Q: The target is a DUF1844 domain-containing protein from Myxococcia: MKTEDKTNSNDSFPADEIPGINFSAFIFSLSHTANMQLEEAQNGGESGKAQLILAKQTIEILEMLKEKTQGNLERDEEKMLASLLFDLRMRFVEAKKKCI

The starting binder is a nanobody: QVQLVESGGGLVQAGGSLRLSCAASGYTSSISAMGWFRQAPGKEREGVAAMTISDGSTLYADSVKGRFTISRDKGKNTVYLQMDSLKPEDTATYYCAARIKISSSLYSWHWGQGTQVTVSS

Folding the sequences together gives this model.
Amino acid sequence: MKTEDKTNSNDSFPADEIPGINFSAFIFSLSHTANMQLEEAQNGGESGKAQLILAKQTIEILEMLKEKTQGNLERDEEKMLASLLFDLRMRFVEAKKKCI
Amino acid sequence: QVQLVESGGGLVQAGGSLRLSCAASGYTSSISAMGWFRQAPGKEREGVAAMTISDGSTLYADSVKGRFTISRDKGKNTVYLQMDSLKPEDTATYYCAARIKISSSLYSWHWGQGTQVTVSS
């Protein structure tokens, strides 16, 4: 019943069974980071301004990745990156307006 | 599911104008923004214009600022792209897109099938 049990239940996964990161997972992670920074930026003050700066930097990283990977992405990767960047730039405009 | 239907593409002479329309249907309550992307043959897809549903904030690509205007129906289900002073470089397939809010920090874009815009010199 508990082959995954008390002897080995909740055990750490072997390193060779951990899923590797791929390009889509990587850019998704960066996008999520930028979105969290943009949400925190709406709190305003010096903390909010700092978060807005960090979000801009994360967006710039994604823009750099788009440039460096030009012509080398699978179709789904290209679409994902393009939509994530446009969305983040839109959210940056929204957050900047609300950052007082 | 959200369905997006573009219309209004066609052939136009340089300096001319076109107005694209996009109607959204289906589960539209989760749409947080609508906009337009374009892709020319042999080039990467690029964002052109978008508008938030909540407050009408807009974003334009630098290449179209001052020439293109995004707007929407007050009913929130249709967006328009007014394209003025068209150049041959604007020739592309134009895709309507809707930003779907999945959670507080997670969004995805959904795409229409596209409409062709061809600007002749």

Where do they meet?

A: On a mostly helical surface. The binder's CDR2 covers the target's Phe86 and Met90, CDR3 reaches from Asp87 across to Phe28 and Met36, and framework residues lie against Lys79 and Ser83. Numbering is sequential along each chain, not by an antibody scheme. All structures and binding outcomes here are computed predictions, not measurements.

Q: How does a design with tryptophan in place of the binder's Ala50 stack up against the start?

A: Behind it in predicted binding. This CDR2 alanine rests on the target's Phe86 and Met90. With tryptophan, no reliable pose emerges, so contacts cannot explain the loss.

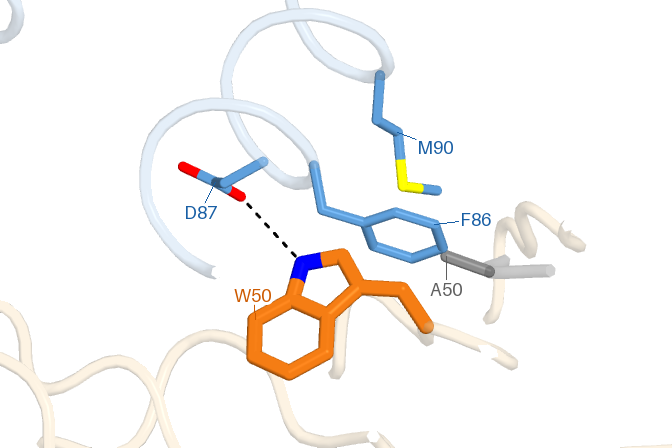
Tryptophan in place of Ala50 near target Phe86, Asp87 and Met90, with the old side chain gray, the new one orange and the target's residues blue. Dashes in these pictures mark polar contacts in a single prediction; some don't hold up in repeat predictions, and the text doesn't count them.

Q: True or false: glutamate in place of Asp55, in CDR2, strengthens predicted binding.

A: False; predicted binding is essentially unchanged. Aspartate has no consistent contact. The longer glutamate forms a salt bridge with the target's Lys98 but approaches the negative Glu94, and the effects may cancel.

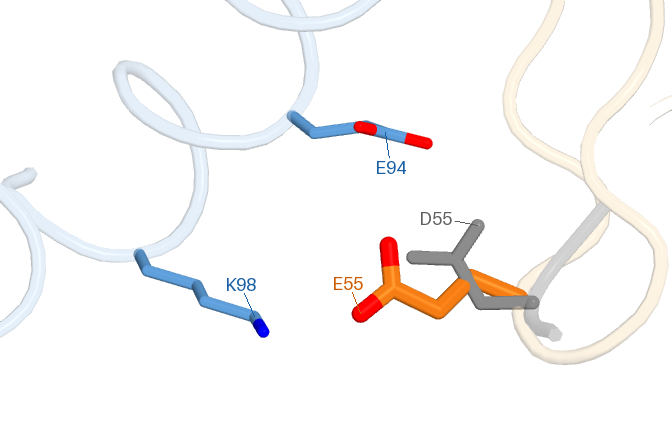
Glutamate in place of Asp55, with target Glu94 and Lys98.

Q: Is weaker binding predicted with aspartate in place of Thr52, valine in place of Ser105 and phenylalanine in place of Trp109?

A: Yes, weaker binding is predicted, and the pose is uncertain. Originally, Thr52 touches the target's Met90 and Glu94, Ser105 meets Asn35 and Met36, and Trp109 hydrogen-bonds to Ser83's backbone. Phenylalanine cannot donate that bond, and aspartate might repel Glu94, but no swap is isolated.

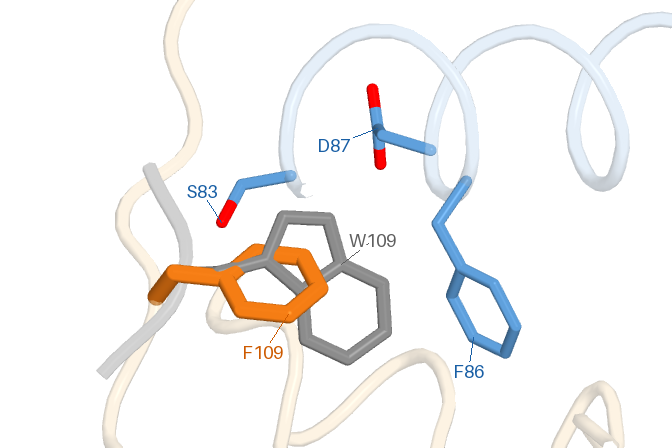
Phenylalanine in place of Trp109, with target Ser83, Phe86 and Asp87.

Q: How does arginine in place of Ser105, in CDR3, compare with the current lead, still the start?

A: Roughly level in the prediction. Serine's backbone hydrogen bond to the target's Asn35 and its packing on Met36 give way to a glancing contact with His32. Those contacts seem dispensable at this stage.

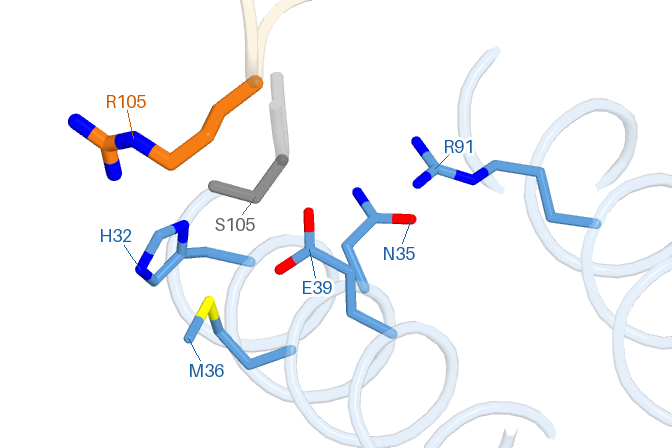
Arginine in place of Ser105, with target His32, Asn35 and Met36.

Q: True or false: leucine in place of Arg99 improves modelled binding.

A: False; modelled binding gets weaker, with no dependable pose. This CDR3 arginine forms salt bridges with the target's Asp87 and Glu94. Leucine offers neither charge nor hydrogen bonding, probably a poor match for such polar surroundings.

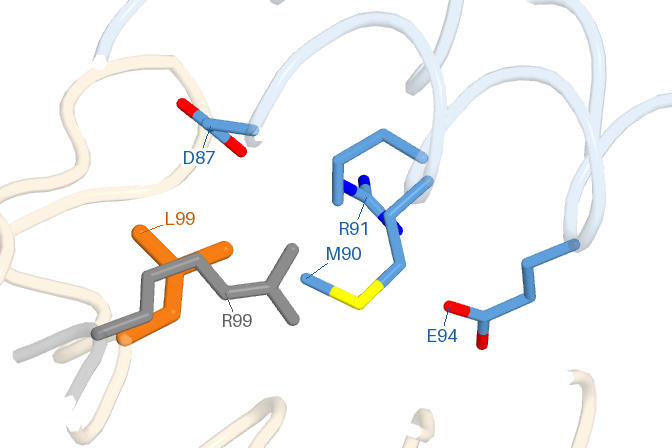
Leucine in place of Arg99, with target Asp87, Arg91 and Glu94.

Q: Is weaker binding expected from proline in place of Ala50, leucine in place of Met51 and asparagine in place of Ser104?

A: Yes, that is predicted, and the binder has no clear placement. Ala50 normally lies on the target's Phe86 and Met90, while Met51 only brushes Met90, and Ser104 grazes Glu39 and Arg91. Proline could distort the backbone, but the swaps cannot be separated.

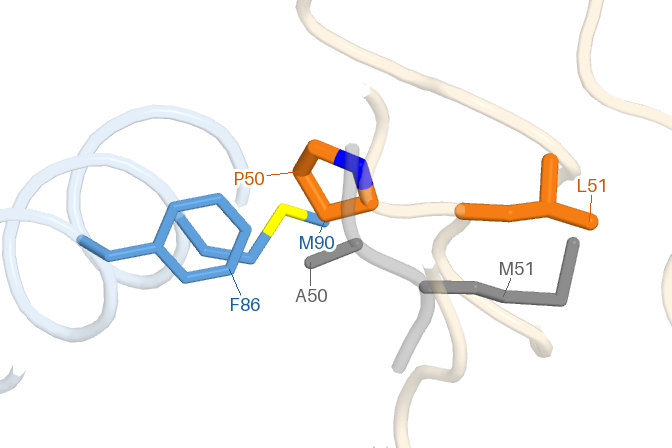
Proline in place of Ala50 and leucine in place of Met51, with target Phe86 and Met90.

Q: Where does aspartate in place of Leu59 stand against the current lead?

A: Behind it, as computed, without a trustworthy pose. This CDR2 leucine packs against the target's Phe86, Arg89 and Met90. Burying a charge on that largely hydrophobic patch is probably costly.

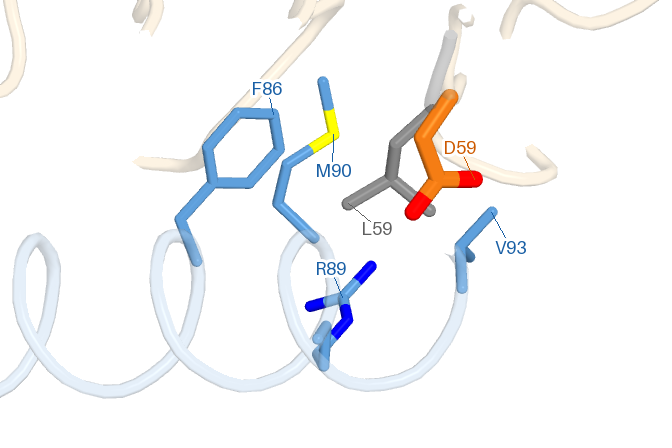
Aspartate in place of Leu59, laid onto the earlier design's pose, with target Phe86, Arg89 and Met90.

Q: True or false: valine in place of Ala33, in CDR1, tightens computed binding.

A: False; predicted binding weakens and the pose becomes uncertain. Alanine has no regular contact with the target, so the contacts offer no explanation.

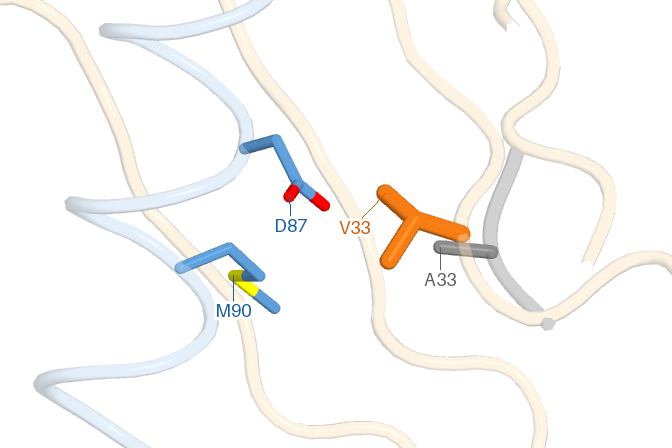
Valine in place of Ala33, with target Asp87 and Met90.

Q: Would one anticipate weaker predicted binding with tryptophan in place of Ala50, glutamate in place of Asp55 and isoleucine in place of Thr58?

A: No; better binding is predicted, and this design becomes the current lead. Trp50 covers the target's Phe86, Asp87 and Met90 and hydrogen-bonds to Asp87. Glu55 sits near Glu94, and Ile58 skims Met90 where threonine skimmed Val93. The binder's Ser57 shifts its hydrogen bond from Lys97 to Glu94, while Arg99 loses its bridge to Glu94. Neither tryptophan nor glutamate helps alone, so the gain appears to need the combination or the untested effect of isoleucine.

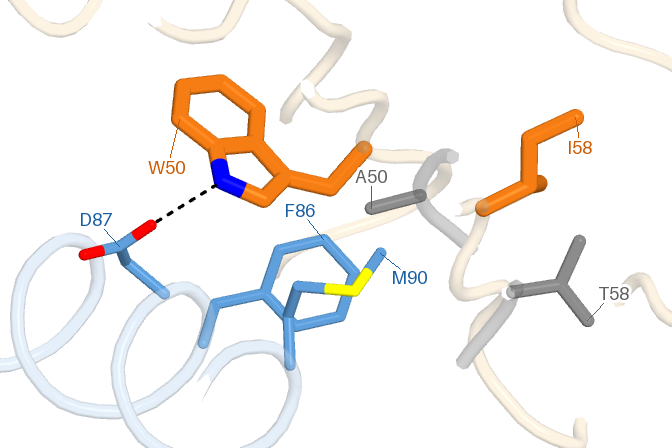
Tryptophan in place of Ala50 and isoleucine in place of Thr58, with target Phe86, Asp87 and Met90.

Q: How does asparagine in place of Thr52 stack up against the current lead?

A: Ahead of it in predicted binding, so the swap is kept. Like threonine, this CDR2 asparagine touches the target's Met90 and hydrogen-bonds to Glu94, but it also packs against Glu94. The neutral amide may simply fit more snugly.

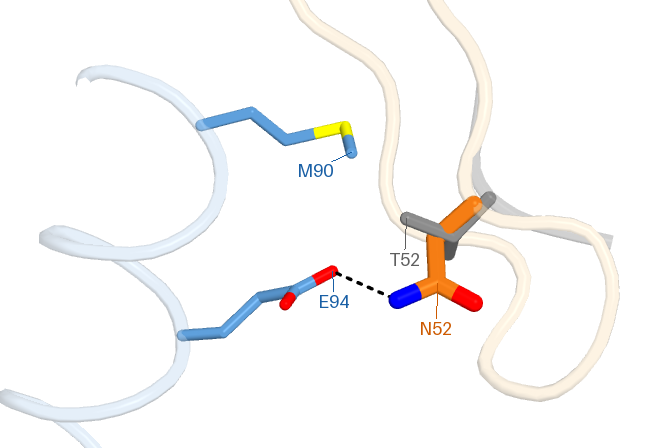
Asparagine in place of Thr52, with target Met90 and Glu94.

Q: True or false: asparagine in place of Arg99 strengthens modelled binding.

A: True, predicted binding improves greatly, making this the current lead. Arginine pairs with the target's Asp87 but crowds the positive Arg91. Asparagine, both donor and acceptor, hydrogen-bonds to each, plausibly removing repulsion while keeping the polarity leucine lacks. The binder's Ser32 also gains a hydrogen bond to Arg91, and its Lys101 a salt bridge with Glu39.

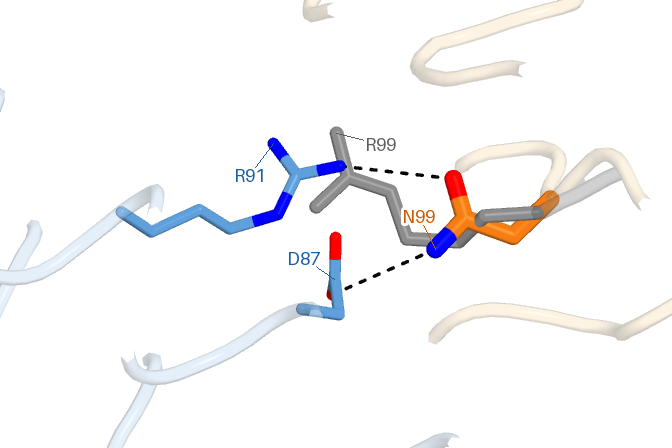
Asparagine in place of Arg99, with target Asp87 and Arg91.

Q: Is a design with leucine in place of Met51, by itself, predicted to bind less well?

A: Yes, much weaker binding is predicted. A faint contact with the target's Met90 disappears, as does a backbone hydrogen bond from the binder's Ser105 to Glu39. That hardly explains so large a drop; methionine may support the binder's own shape.

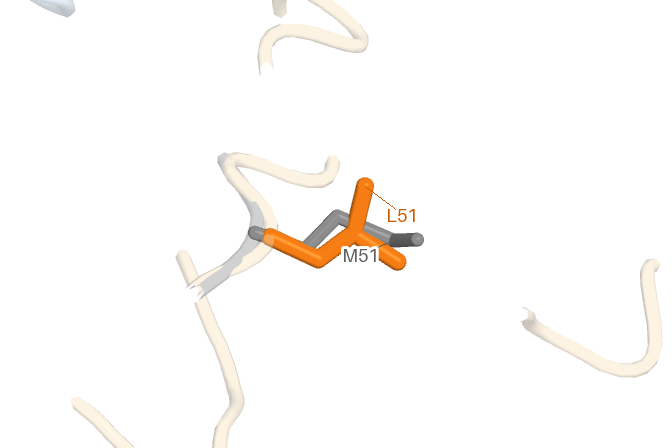
Leucine in place of Met51, with the old binder laid onto the new pose and no target residue close enough to draw.

Q: How does a design with asparagine in place of Ser57, histidine in place of Lys101 and arginine in place of Tyr107 compare?

A: It falls behind in the prediction. Asn57 lacks serine's hydrogen bond to the target's Glu94, and His101 loses the salt bridge with Glu39. Arg107 puts positive charge beside Arg91, where tyrosine packs and hydrogen-bonds. The binder's Asn99 loses its hydrogen bonds too. Any of these could contribute.

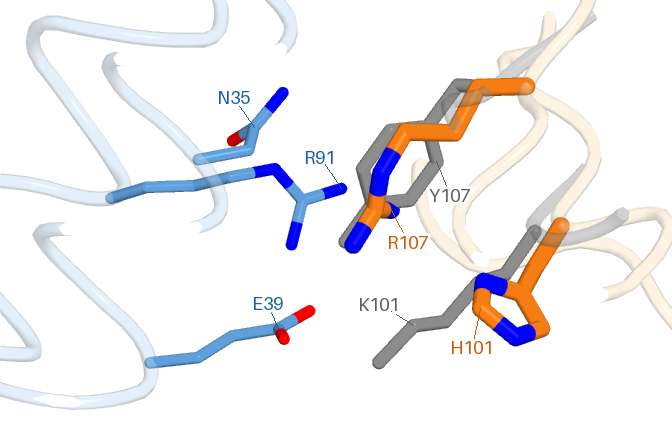
Arginine in place of Tyr107 and histidine in place of Lys101, with target Asn35, Glu39 and Arg91.

Q: True or false: alanine in place of Trp50 improves predicted binding.

A: False; computed binding gets far weaker, and no convincing pose remains. Alanine cannot match the ring's coverage of the target's Phe86 and Met90 or its hydrogen bond to Asp87. The start tolerates alanine, but the current lead evidently depends on tryptophan.

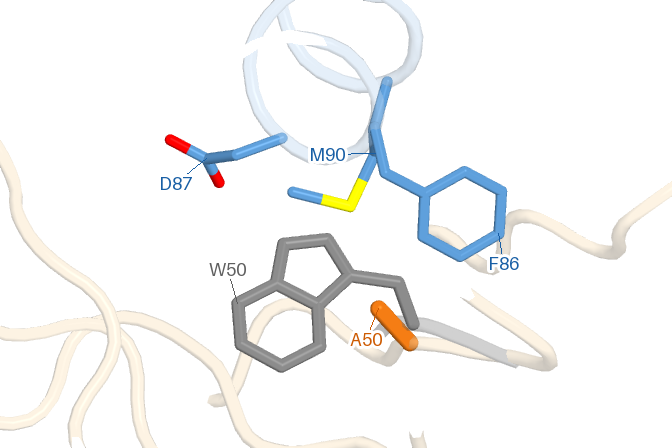
Alanine in place of Trp50, laid onto the earlier design's pose, with target Phe86, Asp87 and Met90.

Q: Would one anticipate weaker modelled binding with serine in place of Leu106, in CDR3?

A: No, comparable binding is predicted, and leucine stays. Serine still touches the target's Phe28 but leaves His32, which the binder's Ser105 picks up. Hydrogen bonds from Ser104 and Ser105 to Glu39 lapse, suggesting this stretch can rearrange at little cost.

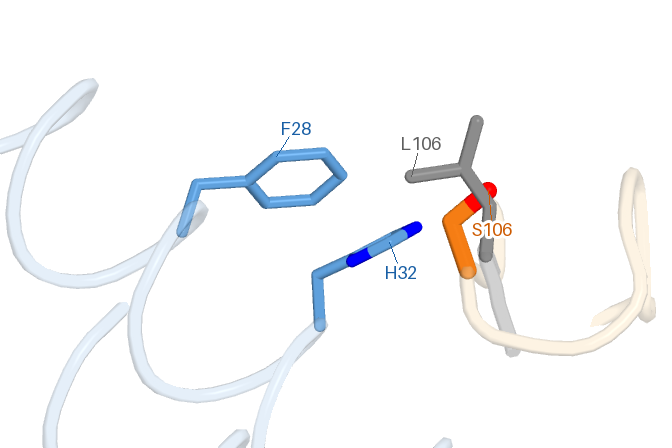
Serine in place of Leu106, with target Phe28 and His32.

Q: How do phenylalanine in place of Glu55, glutamine in place of Ser105 and serine in place of Leu106 fare together?

A: Far behind the current lead in predicted binding. Phe55 touches the target's Glu94 but cannot bridge to Lys98. Gln105 lies on His32 and Met36 without serine's hydrogen bonds, and Ser106 loses contact. The binder's Lys101 also lets go of Glu39, and Asn99 of Asp87. Ser106 is tolerated alone, pointing to the other swaps or the combination.

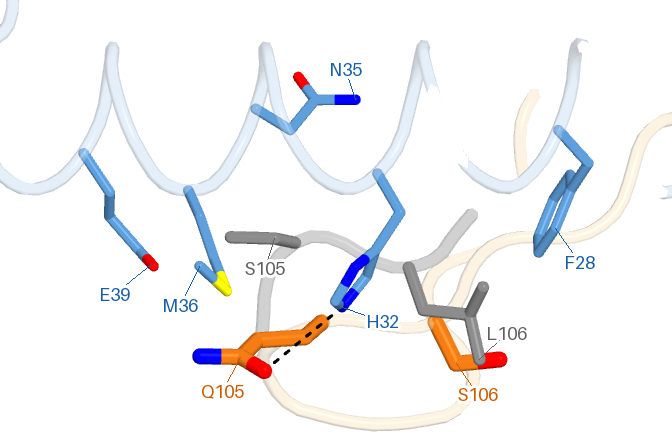
Glutamine in place of Ser105 and serine in place of Leu106, with target Phe28, His32, Met36 and Glu39.

Q: True or false: aspartate in place of Asn52, arginine in place of Ser104 and phenylalanine in place of Leu106 strengthen computed binding.

A: False; modelled binding is much weaker. The pose shifts and all the swapped positions disengage: 52 from the target's Met90 and Glu94, 104 from Glu39, and 106 from Phe28 and His32. Repulsion between Asp52 and Glu94 is plausible, though not isolated.

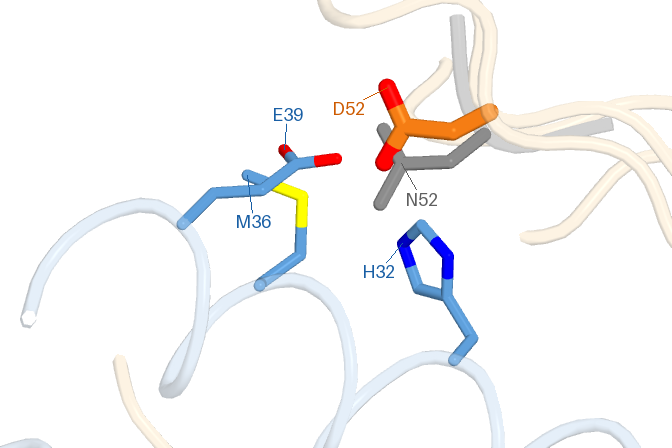
Aspartate in place of Asn52, with the old binder laid onto the new pose and target His32, Met36 and Glu39 drawn.

Q: Which design is best overall?

A: The one carrying Trp50, Asn52, Glu55, Ile58 and Asn99, confidently posed and predicted to bind far better than the start: QVQLVESGGGLVQAGGSLRLSCAASGYTSSISAMGWFRQAPGKEREGVAWMNISEGSILYADSVKGRFTISRDKGKNTVYLQMDSLKPEDTATYYCAANIKISSSLYSWHWGQGTQVTVSS

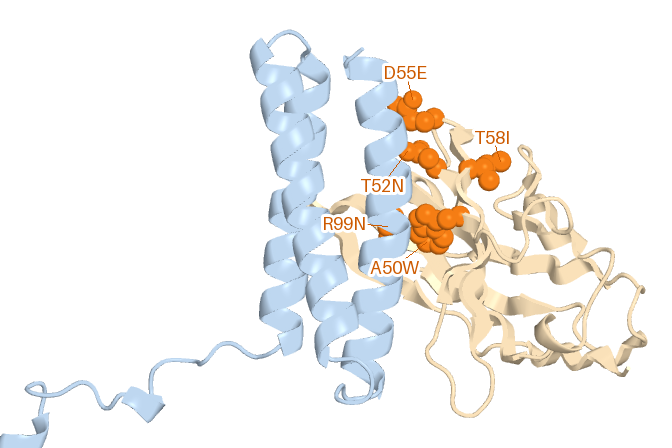
The final complex, with the target pale blue, the binder pale orange and side chains that differ from the start as orange spheres.

Q: What does this target want from a binder?

A: The predictions favor hydrophobic cover for the target's Phe86 and Met90, from the binder's Leu59 and from Trp50, which pays off only alongside other swaps. They favor neutral hydrogen bonders for the charged surroundings: asparagine at 99 between the target's Asp87 and Arg91, and at 52 beside Glu94. Binder Tyr107 against Arg91, Lys101 against Glu39 and Trp109 against Ser83 add support, though none is tested alone. Positions 105 and 106 each tolerate a single swap.

The predictions disfavor aspartate at 59, leucine at 99 and, less certainly, like charges facing the target's Glu94 or Arg91. They also favor keeping the binder's Ala33 and Met51, despite how little either touches the target.